Interviewer: The target is a helix-turn-helix type 11 domain-containing protein from Gammaproteobacteria: MTSKPSKTQTSFLRRLLVAHLIENDCNTVLKIVKATGMPRRTAQDTIKALHEIEVIIEQYSKGKYRVIDWGAVNKVWIENNLTHVCNVLSYPCVELELNRRTLE

The starting nanobody, numbered sequentially along its chain, is: QVQLQESGGGLVQAGGSLRLSCAASGSTDSIIDMGWYRQAPGKLRELVAAIDTDGDTVYADSVKGRFTISRDNAKNTVYLQMNSLKAEDTAVYYCNAAANEDGDYREYWGQGTQVTVSS

Predicted complex (target, then binder):
């Protein structure tokens, strides 16, 4: 078992993961919960906290989100490092890994 | 400002079926999803199923294929059809609604309804 990641690290990586999910059709609380297994409240709190890393989202319909501005976040890095992010957060994210299993 | 009223629990034989209902009243326009959690003695409350306003659903792995959540938008009511019930489904089932009220995320809970599955 690796050492426990800090709350700073998990908060940041969870925000990166949630922004990635919103961009890739998991753009509601329930879709995020389904993809990650995180509690519904955690998903909602993370959505609300995206502005703290300068990722701007909008709620364009009740409970539905889209990313408007990635700010300084490198979304390609997230795509290429999903396994690492899920491992640090201890989320199974199995469907995300299957979608990435082709070579990049 | 959301009130939830559950009904439909009870005692049922293993392999049987039950249908739970949860009607929402009050500030229902703020609701973004509704669903069901359950809690067995000595266990944590766990999500069973939820459905949002678009009809997207999530299910716990332990109930997939056996339980179906649905909604009646006109009545602000969600239903949980529970088929092929097992002893491990015995729990208090709680209706839950998540709402966005002026940017604040709120959760509302029903009183709970007992489901008991006998062998």
């Amino acid at each position: 078992m690796t050492s426990k990641p800090s709350k700073t690290q998990t908060s940041f990586l969870r925000r990166l993961l949630v922004a990635h999910l919103i961009e890739n059709d998991c753009n509601t609380v329930l879709k995020i919960v389904k993809a990650t297994g995180m509690p519904r409240r955690t998903a909602q709190d993370t959505i609300k906290a995206l502005h703290e890393i300068e990722v701007i989202i909008e709620q364009y319909s009740k409970g539905k989100y889209r990313v408007i501005d990635w700010g300084a976040v490198n979304k390609v890095w997230i795509e290429n490092n999903l396994t690492h992010v899920c491992n640090v957060l201890s989320y199974p994210c199995v469907e995300l890994e299957l979608n990435r299993r082709t070579l990049e | 400002q959301v009130q939830l009223q559950e009904s439909g629990g009870g005692l049922v034989q293993a392999g049987g079926s039950l249908r739970l209902s949860c009607a929402a009243s009050g500030s229902t326009d703020s609701i973004i999803d509704m669903g069901w959690y359950r809690q067995a003695p000595g266990k944590l409350r766990e999500l069973v199923a939820a459905i949002d306003t678009d009809g997207d659903t999530v299910y716990a792995d332990s109930v997939k294929g056996r339980f179906t959540i649905s909604r009646d938008n006109a009545k602000n009511t969600v239903y949980l059809q529970m088929n092929s019930l097992k002893a491990e489904d015995t729990a208090v089932y709680y209706c839950n609604a998540a709402a966005n009220e002026d940017g604040d995320y709120r959760e509302y809970w029903g009183q709970g309804t007992q489901v008991t599955v006998s062998s």

Designer: Every structure and change in binding here is predicted, not measured.

Interviewer: How does D29G+D52G+Y105F stack up against its parent, the starting design?

Designer: Roughly level in predicted binding, so the parent stays. The glycines in CDR1 and CDR2 nearly lose contact with target Lys62 and Leu30. In CDR3, Phe105 extends beyond target Gln44 to Val29, Ile47 and Lys48, which may compensate.

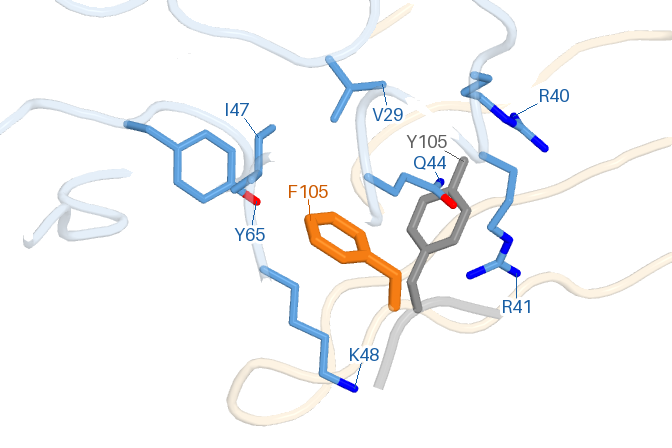
Y105F near target Val29, Gln44, Ile47 and Lys48, with the old side chain gray, the new one orange and target residues blue. These views use one predicted model apiece and draw its polar contacts as dashes; a bond that most other predictions lack is treated as absent in the text.

Interviewer: Where does I51S+D54E+V58P land?

Designer: Far below the parent, with no reliable pose predicted. In the parent's CDR2, Ile51 grazes target Leu30, Asp54 pairs with target Lys64, and Val58 rests on target Leu30 and Lys34. Proline might distort this strand, but the edits can't be separated.

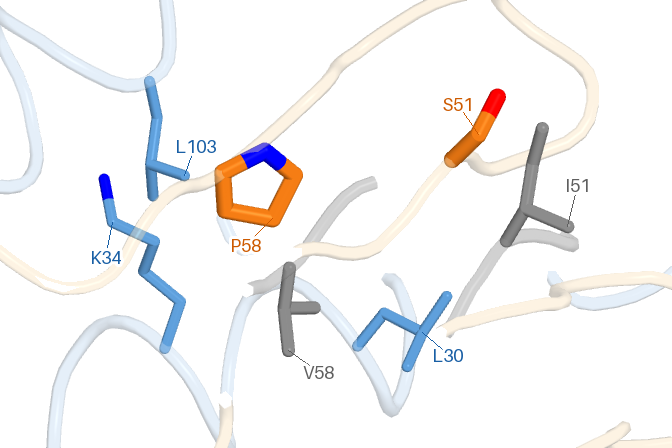
V58P and I51S near target Leu30 and Lys34.

Interviewer: Is I51T+N96D predicted to strengthen or weaken binding?

Designer: Strengthen it, making this the new parent. In CDR3, Asp96 turns a hydrogen bond with target Arg40 into a salt bridge, while Thr51 still only brushes target Leu30. Binder Asp54 also gains a salt bridge to target Lys31, and binder Asp56 a hydrogen bond to target Thr28. Charge pairing may help, though neither edit appears alone.

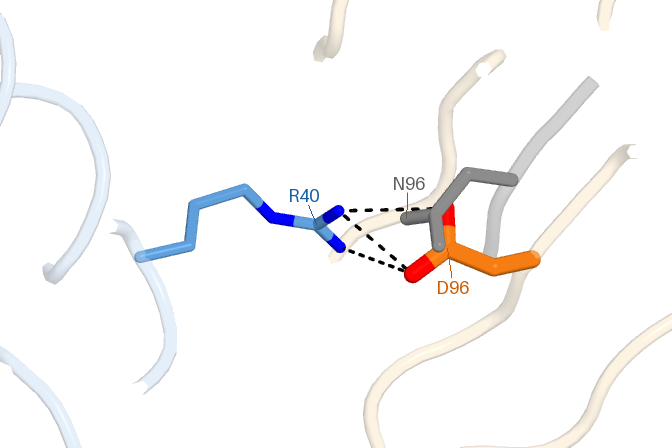
N96D beside target Arg40.

Interviewer: Is the binder improved by I31L+I32H+D54S?

Designer: It appears not; predicted binding worsens. In CDR1, Leu31 remains marginal and His32 keeps the packing on target Lys62 and Gly63. Ser54 gives up salt bridges to target Lys31 and Lys64 and scarcely touches the latter, a plausible cost.

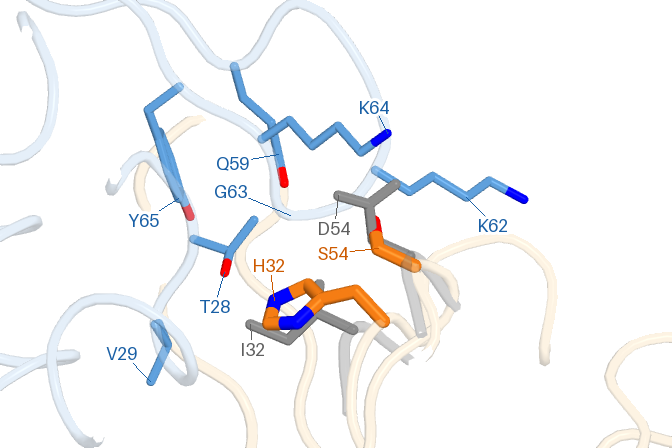
I32H and D54S near target Lys62, Gly63 and Lys64.

Interviewer: How does S30Y+I31Q+D52T compare?

Designer: Far behind, with no dependable pose predicted. The parent's Asp52 lies against target Leu30, but its Ser30 and Ile31 make little contact. The old contacts don't explain so large a drop.

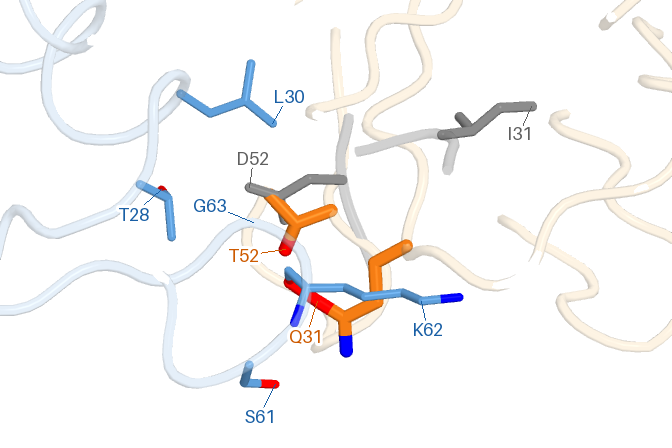
D52T and I31Q near target Leu30 and Lys62.

Interviewer: Where does T57K+D96Y fall?

Designer: Far below the parent; the prediction finds no convincing pose. Binder Thr57 bonds through its backbone to target Lys34, and binder Asp96 pairs with target Arg40. Adding positive charge near a lysine and swapping an arginine's acidic partner for a bulky ring could both hurt.

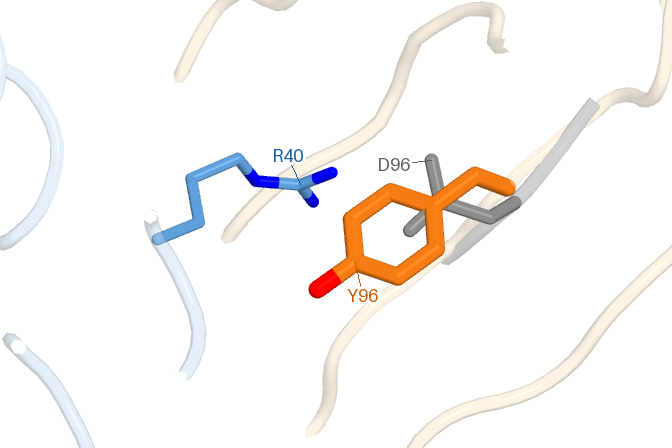
D96Y beside target Arg40, laid onto the parent's pose.

Interviewer: Should A50T+N100D strengthen or weaken binding?

Designer: It is predicted to weaken it greatly. Thr50 in CDR2 still contacts target Leu30, while Asp100 in CDR3 moves its hydrogen bond from target Tyr65 to Gln59. Salt bridges to target Lys31 and Lys48 and the bond to target Thr28 disappear, suggesting a wider shift.

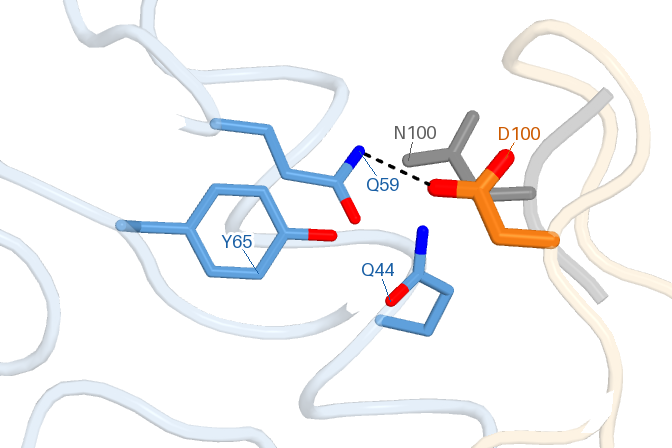
N100D near target Gln59 and Tyr65.

Interviewer: Does D56P+Y105F improve the binder?

Designer: Apparently not; predicted binding is far worse. Pro56 keeps the packing on target Leu30 and Lys31 but loses the hydrogen bond to Thr28, and salt bridges to target Lys31 and Arg41 go too. Phe105 adds contact with target Val29 and Ile47. It was tolerated earlier, so proline is the likelier cause.

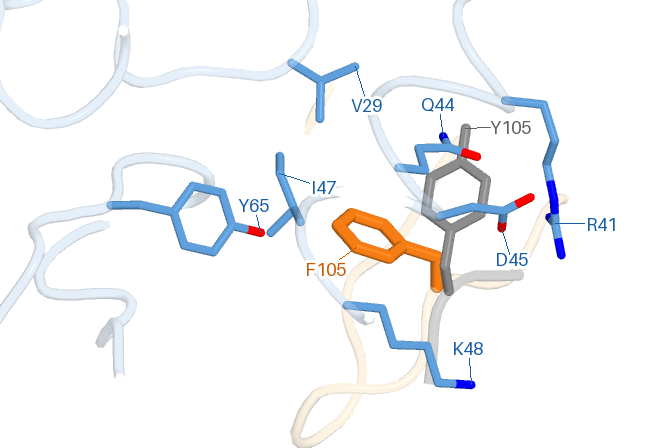
Y105F near target Val29, Gln44 and Ile47.

Interviewer: How does D52N+D54Q stack up?

Designer: About level in the prediction, so the parent stays. Asn52 keeps the contact with target Leu30. Gln54 loses both salt bridges, yet still lies against target Lys64 and hydrogen-bonds to the backbone of target Lys62. Charge seems dispensable here if other contacts replace it.

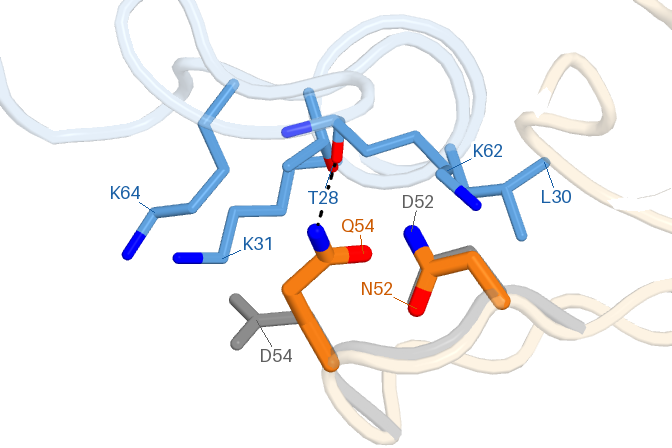
D54Q and D52N near target Leu30, Lys31, Lys62 and Lys64.

Interviewer: Where does I31F+T51R+D56K land?

Designer: Far below, without a credible predicted pose. The parent's Ile31 and Thr51 hardly reach the target, but its Asp56 bonds to target Thr28 and sits against Leu30 and Lys31. New positive charges near that lysine may be repelled, and the added bulk may not fit.

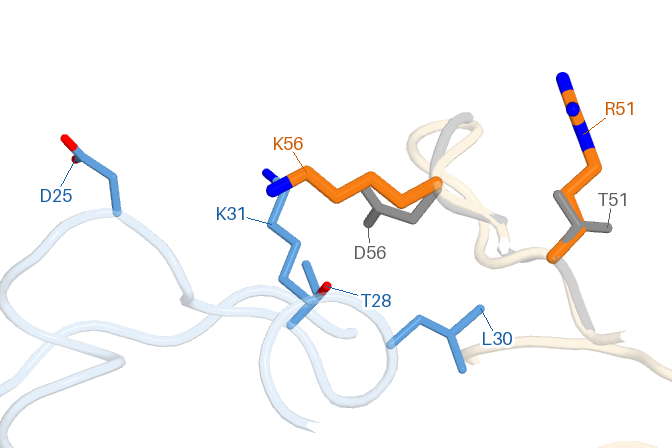
D56K and T51R near target Thr28, Leu30 and Lys31, laid onto the parent's pose.

Interviewer: Is I32T+A98L expected to strengthen or weaken binding?

Designer: Strengthen it, and both edits carry forward. In CDR3, Ala98 only skims target Arg40, whereas Leu98 presses against Arg40 and Gln44, plausibly filling space along their side chains. Thr32 preserves the contacts with target Lys62 and Gly63. The pair gains despite losing some contacts with target Thr28, Leu30 and Lys31.

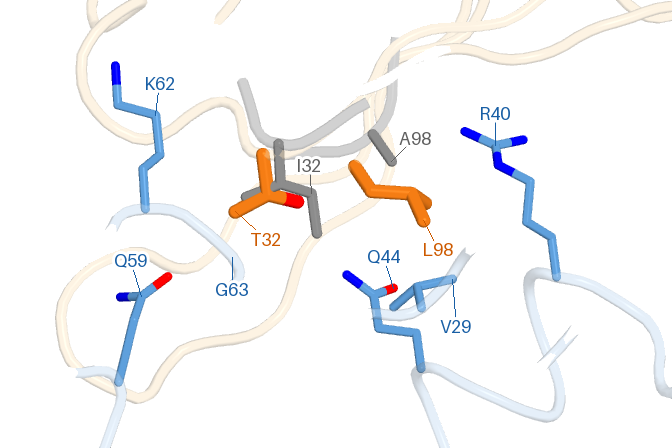
I32T and A98L near target Arg40, Gln44, Lys62 and Gly63.

Interviewer: Is the binder improved by A50V+L98N+Y105E?

Designer: It appears not; predicted binding drops sharply. Val50 keeps the contacts with target Leu30 and Arg40, but Asn98 nearly lets go of target Arg40 and Gln44. Glu105 trades the ring's packing on target Gln44, Ile47 and Lys48 for a hydrogen bond to Tyr65. Polar groups seem poor substitutes on this helix.

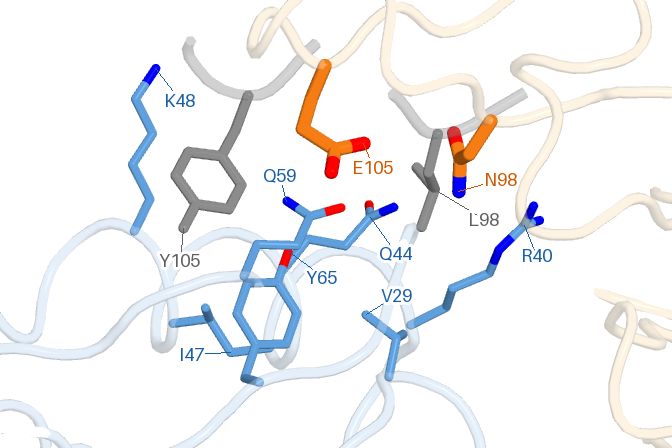
Y105E and L98N near target Arg40, Gln44, Ile47, Lys48 and Tyr65.

Interviewer: How does N100Q+Y105W fare against the parent?

Designer: It is predicted to fall far behind. Gln100 stays on target Gln59 but loses the hydrogen bond to Tyr65. Trp105 touches target Gln44 and Tyr65, leaving Ile47 and Lys48. Binder Asp33 also loses its salt bridge to target Arg40, though others form. The larger side chains may displace the loop.

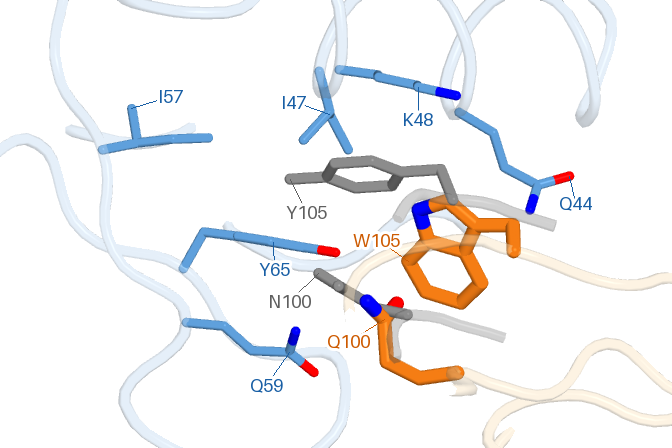
Y105W and N100Q near target Gln44, Ile47, Lys48, Gln59 and Tyr65.

Interviewer: Where does T51I+V58I+D96N land?

Designer: Above the parent in predicted binding, so it takes over. Two edits restore starting residues: Ile51 remains peripheral, and Asn96 returns to hydrogen bonding with target Arg40, so that salt bridge isn't essential. Ile58 keeps target Leu30 and exchanges Lys34 for Val33, a good hydrophobic match, though its share of the gain isn't isolated. Binder Arg106 adds a backbone bond to target Gln44.

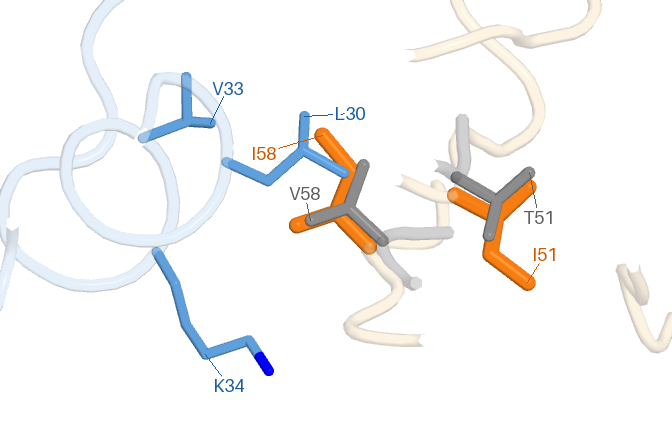
V58I and T51I near target Leu30, Val33 and Lys34.

Interviewer: Is D56H+Y105G predicted to strengthen or weaken binding?

Designer: Weaken it. His56 settles against target Lys31, which the aspartate only grazed. Gly105 makes a backbone hydrogen bond to target Arg41 but has no side chain to cover target Gln44, Ile47 and Lys48, probably the greater loss.

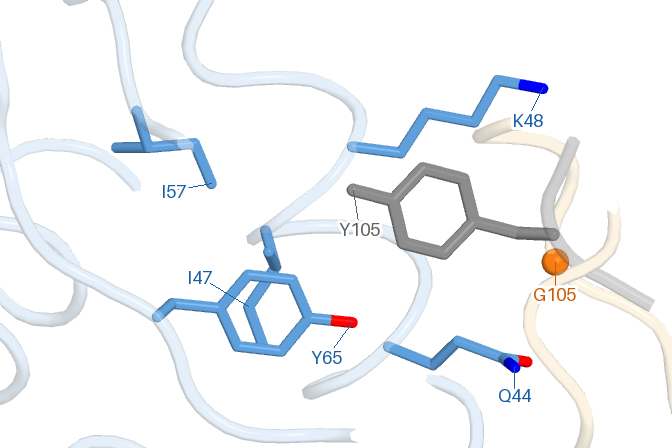
Y105G near target Gln44, Ile47 and Lys48.

Interviewer: Does D29R+D52H+I58P improve things?

Designer: It appears not; the prediction is far worse, with no trustworthy pose. The parent's Asp29 bonds through its backbone to target Lys62, its Asp52 contacts target Leu30, and its Ile58 covers target Leu30 and Val33. Proline at 58 again accompanies a lost pose, but arginine near a lysine or crowding by histidine could contribute.

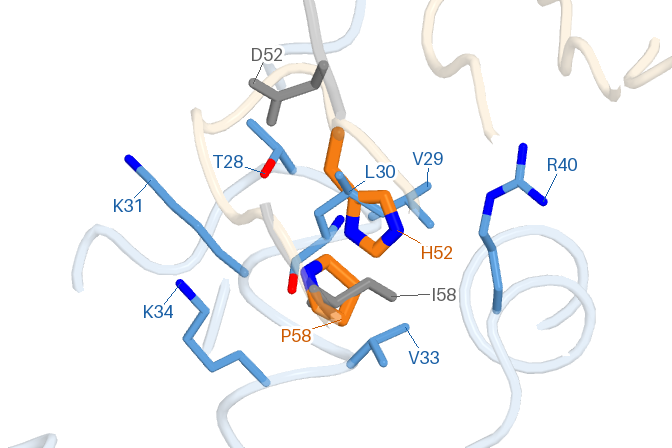
D52H and I58P near target Leu30 and Val33, laid onto the parent's pose.

Interviewer: How does N100Q+R106Y stack up?

Designer: Behind the parent in predicted binding. Gln100 both packs against and hydrogen-bonds to target Gln59 and Tyr65, and Tyr106 in CDR3 retains the backbone bond to target Gln44. The contacts look richer, so they don't explain the decline.

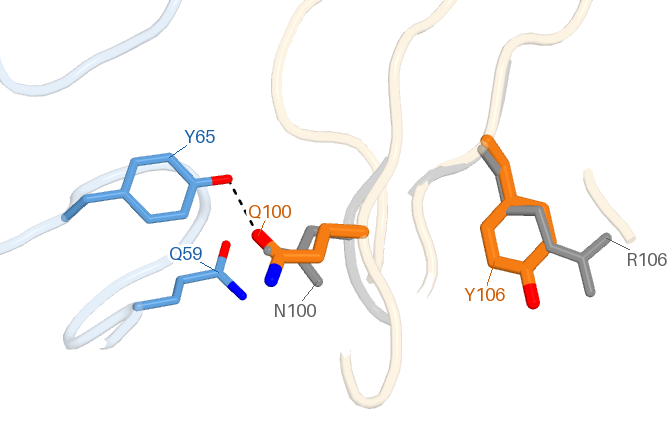
N100Q and R106Y near target Gln59 and Tyr65.

Interviewer: Where does N100D+Y105W land?

Designer: Far below in the prediction. Asp100 retains the contacts with target Gln59 and Tyr65, and Trp105 adds target Tyr65 to the tyrosine's partners. Binder Arg106 loses its backbone bond to target Gln44, but that hardly accounts for the size of the drop.

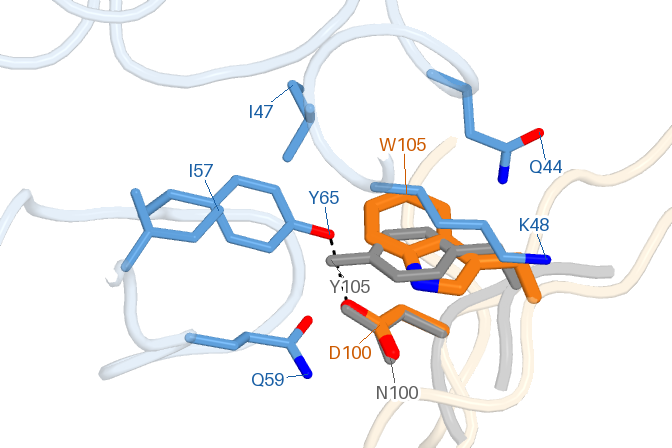
Y105W and N100D near target Gln44, Ile47, Lys48, Gln59 and Tyr65.

Interviewer: Which design is best overall?

Designer: The one carrying I32T+V58I+A98L relative to the start. It is predicted to bind far better, with a confidently modelled interface: QVQLQESGGGLVQAGGSLRLSCAASGSTDSITDMGWYRQAPGKLRELVAAIDTDGDTIYADSVKGRFTISRDNAKNTVYLQMNSLKAEDTAVYYCNALANEDGDYREYWGQGTQVTVSS

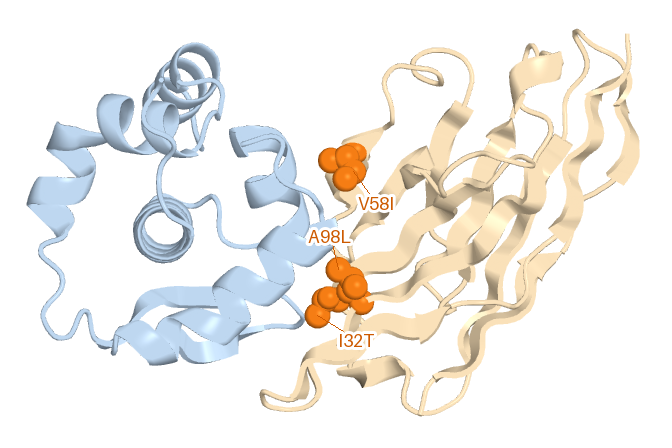
The final complex, with the target pale blue, the binder pale orange and side chains differing from the start as orange spheres.

Interviewer: What does this target want from a binder?

Designer: The predictions favor hydrophobic packing on its helices: binder Ile58 on target Leu30 and Val33, Leu98 along target Arg40 and Gln44, and Tyr105, or possibly phenylalanine, over target Gln44, Ile47 and Lys48. Binder Ala50 and Asp52 also border target Leu30, and both variants enlarging position 50 fare badly.

Around that packing, they favor acidic or polar partners. Binder Asp33, framework Tyr37 and asparagine or aspartate at 96 meet target Arg40, while binder Glu107 pairs with target Arg41. Binder Asp54, or perhaps glutamine, meets target Lys64, and binder Thr32 rests on target Lys62 and Gly63. Binder Asn100 bonds to target Tyr65, and every variant replacing it does worse.

They disfavor proline at binder positions 56 and 58, new positive charges facing the target's lysines, tyrosine at 96, and tryptophan, glutamate or glycine at 105. Each of those comes with other edits, so these cautions remain inferences.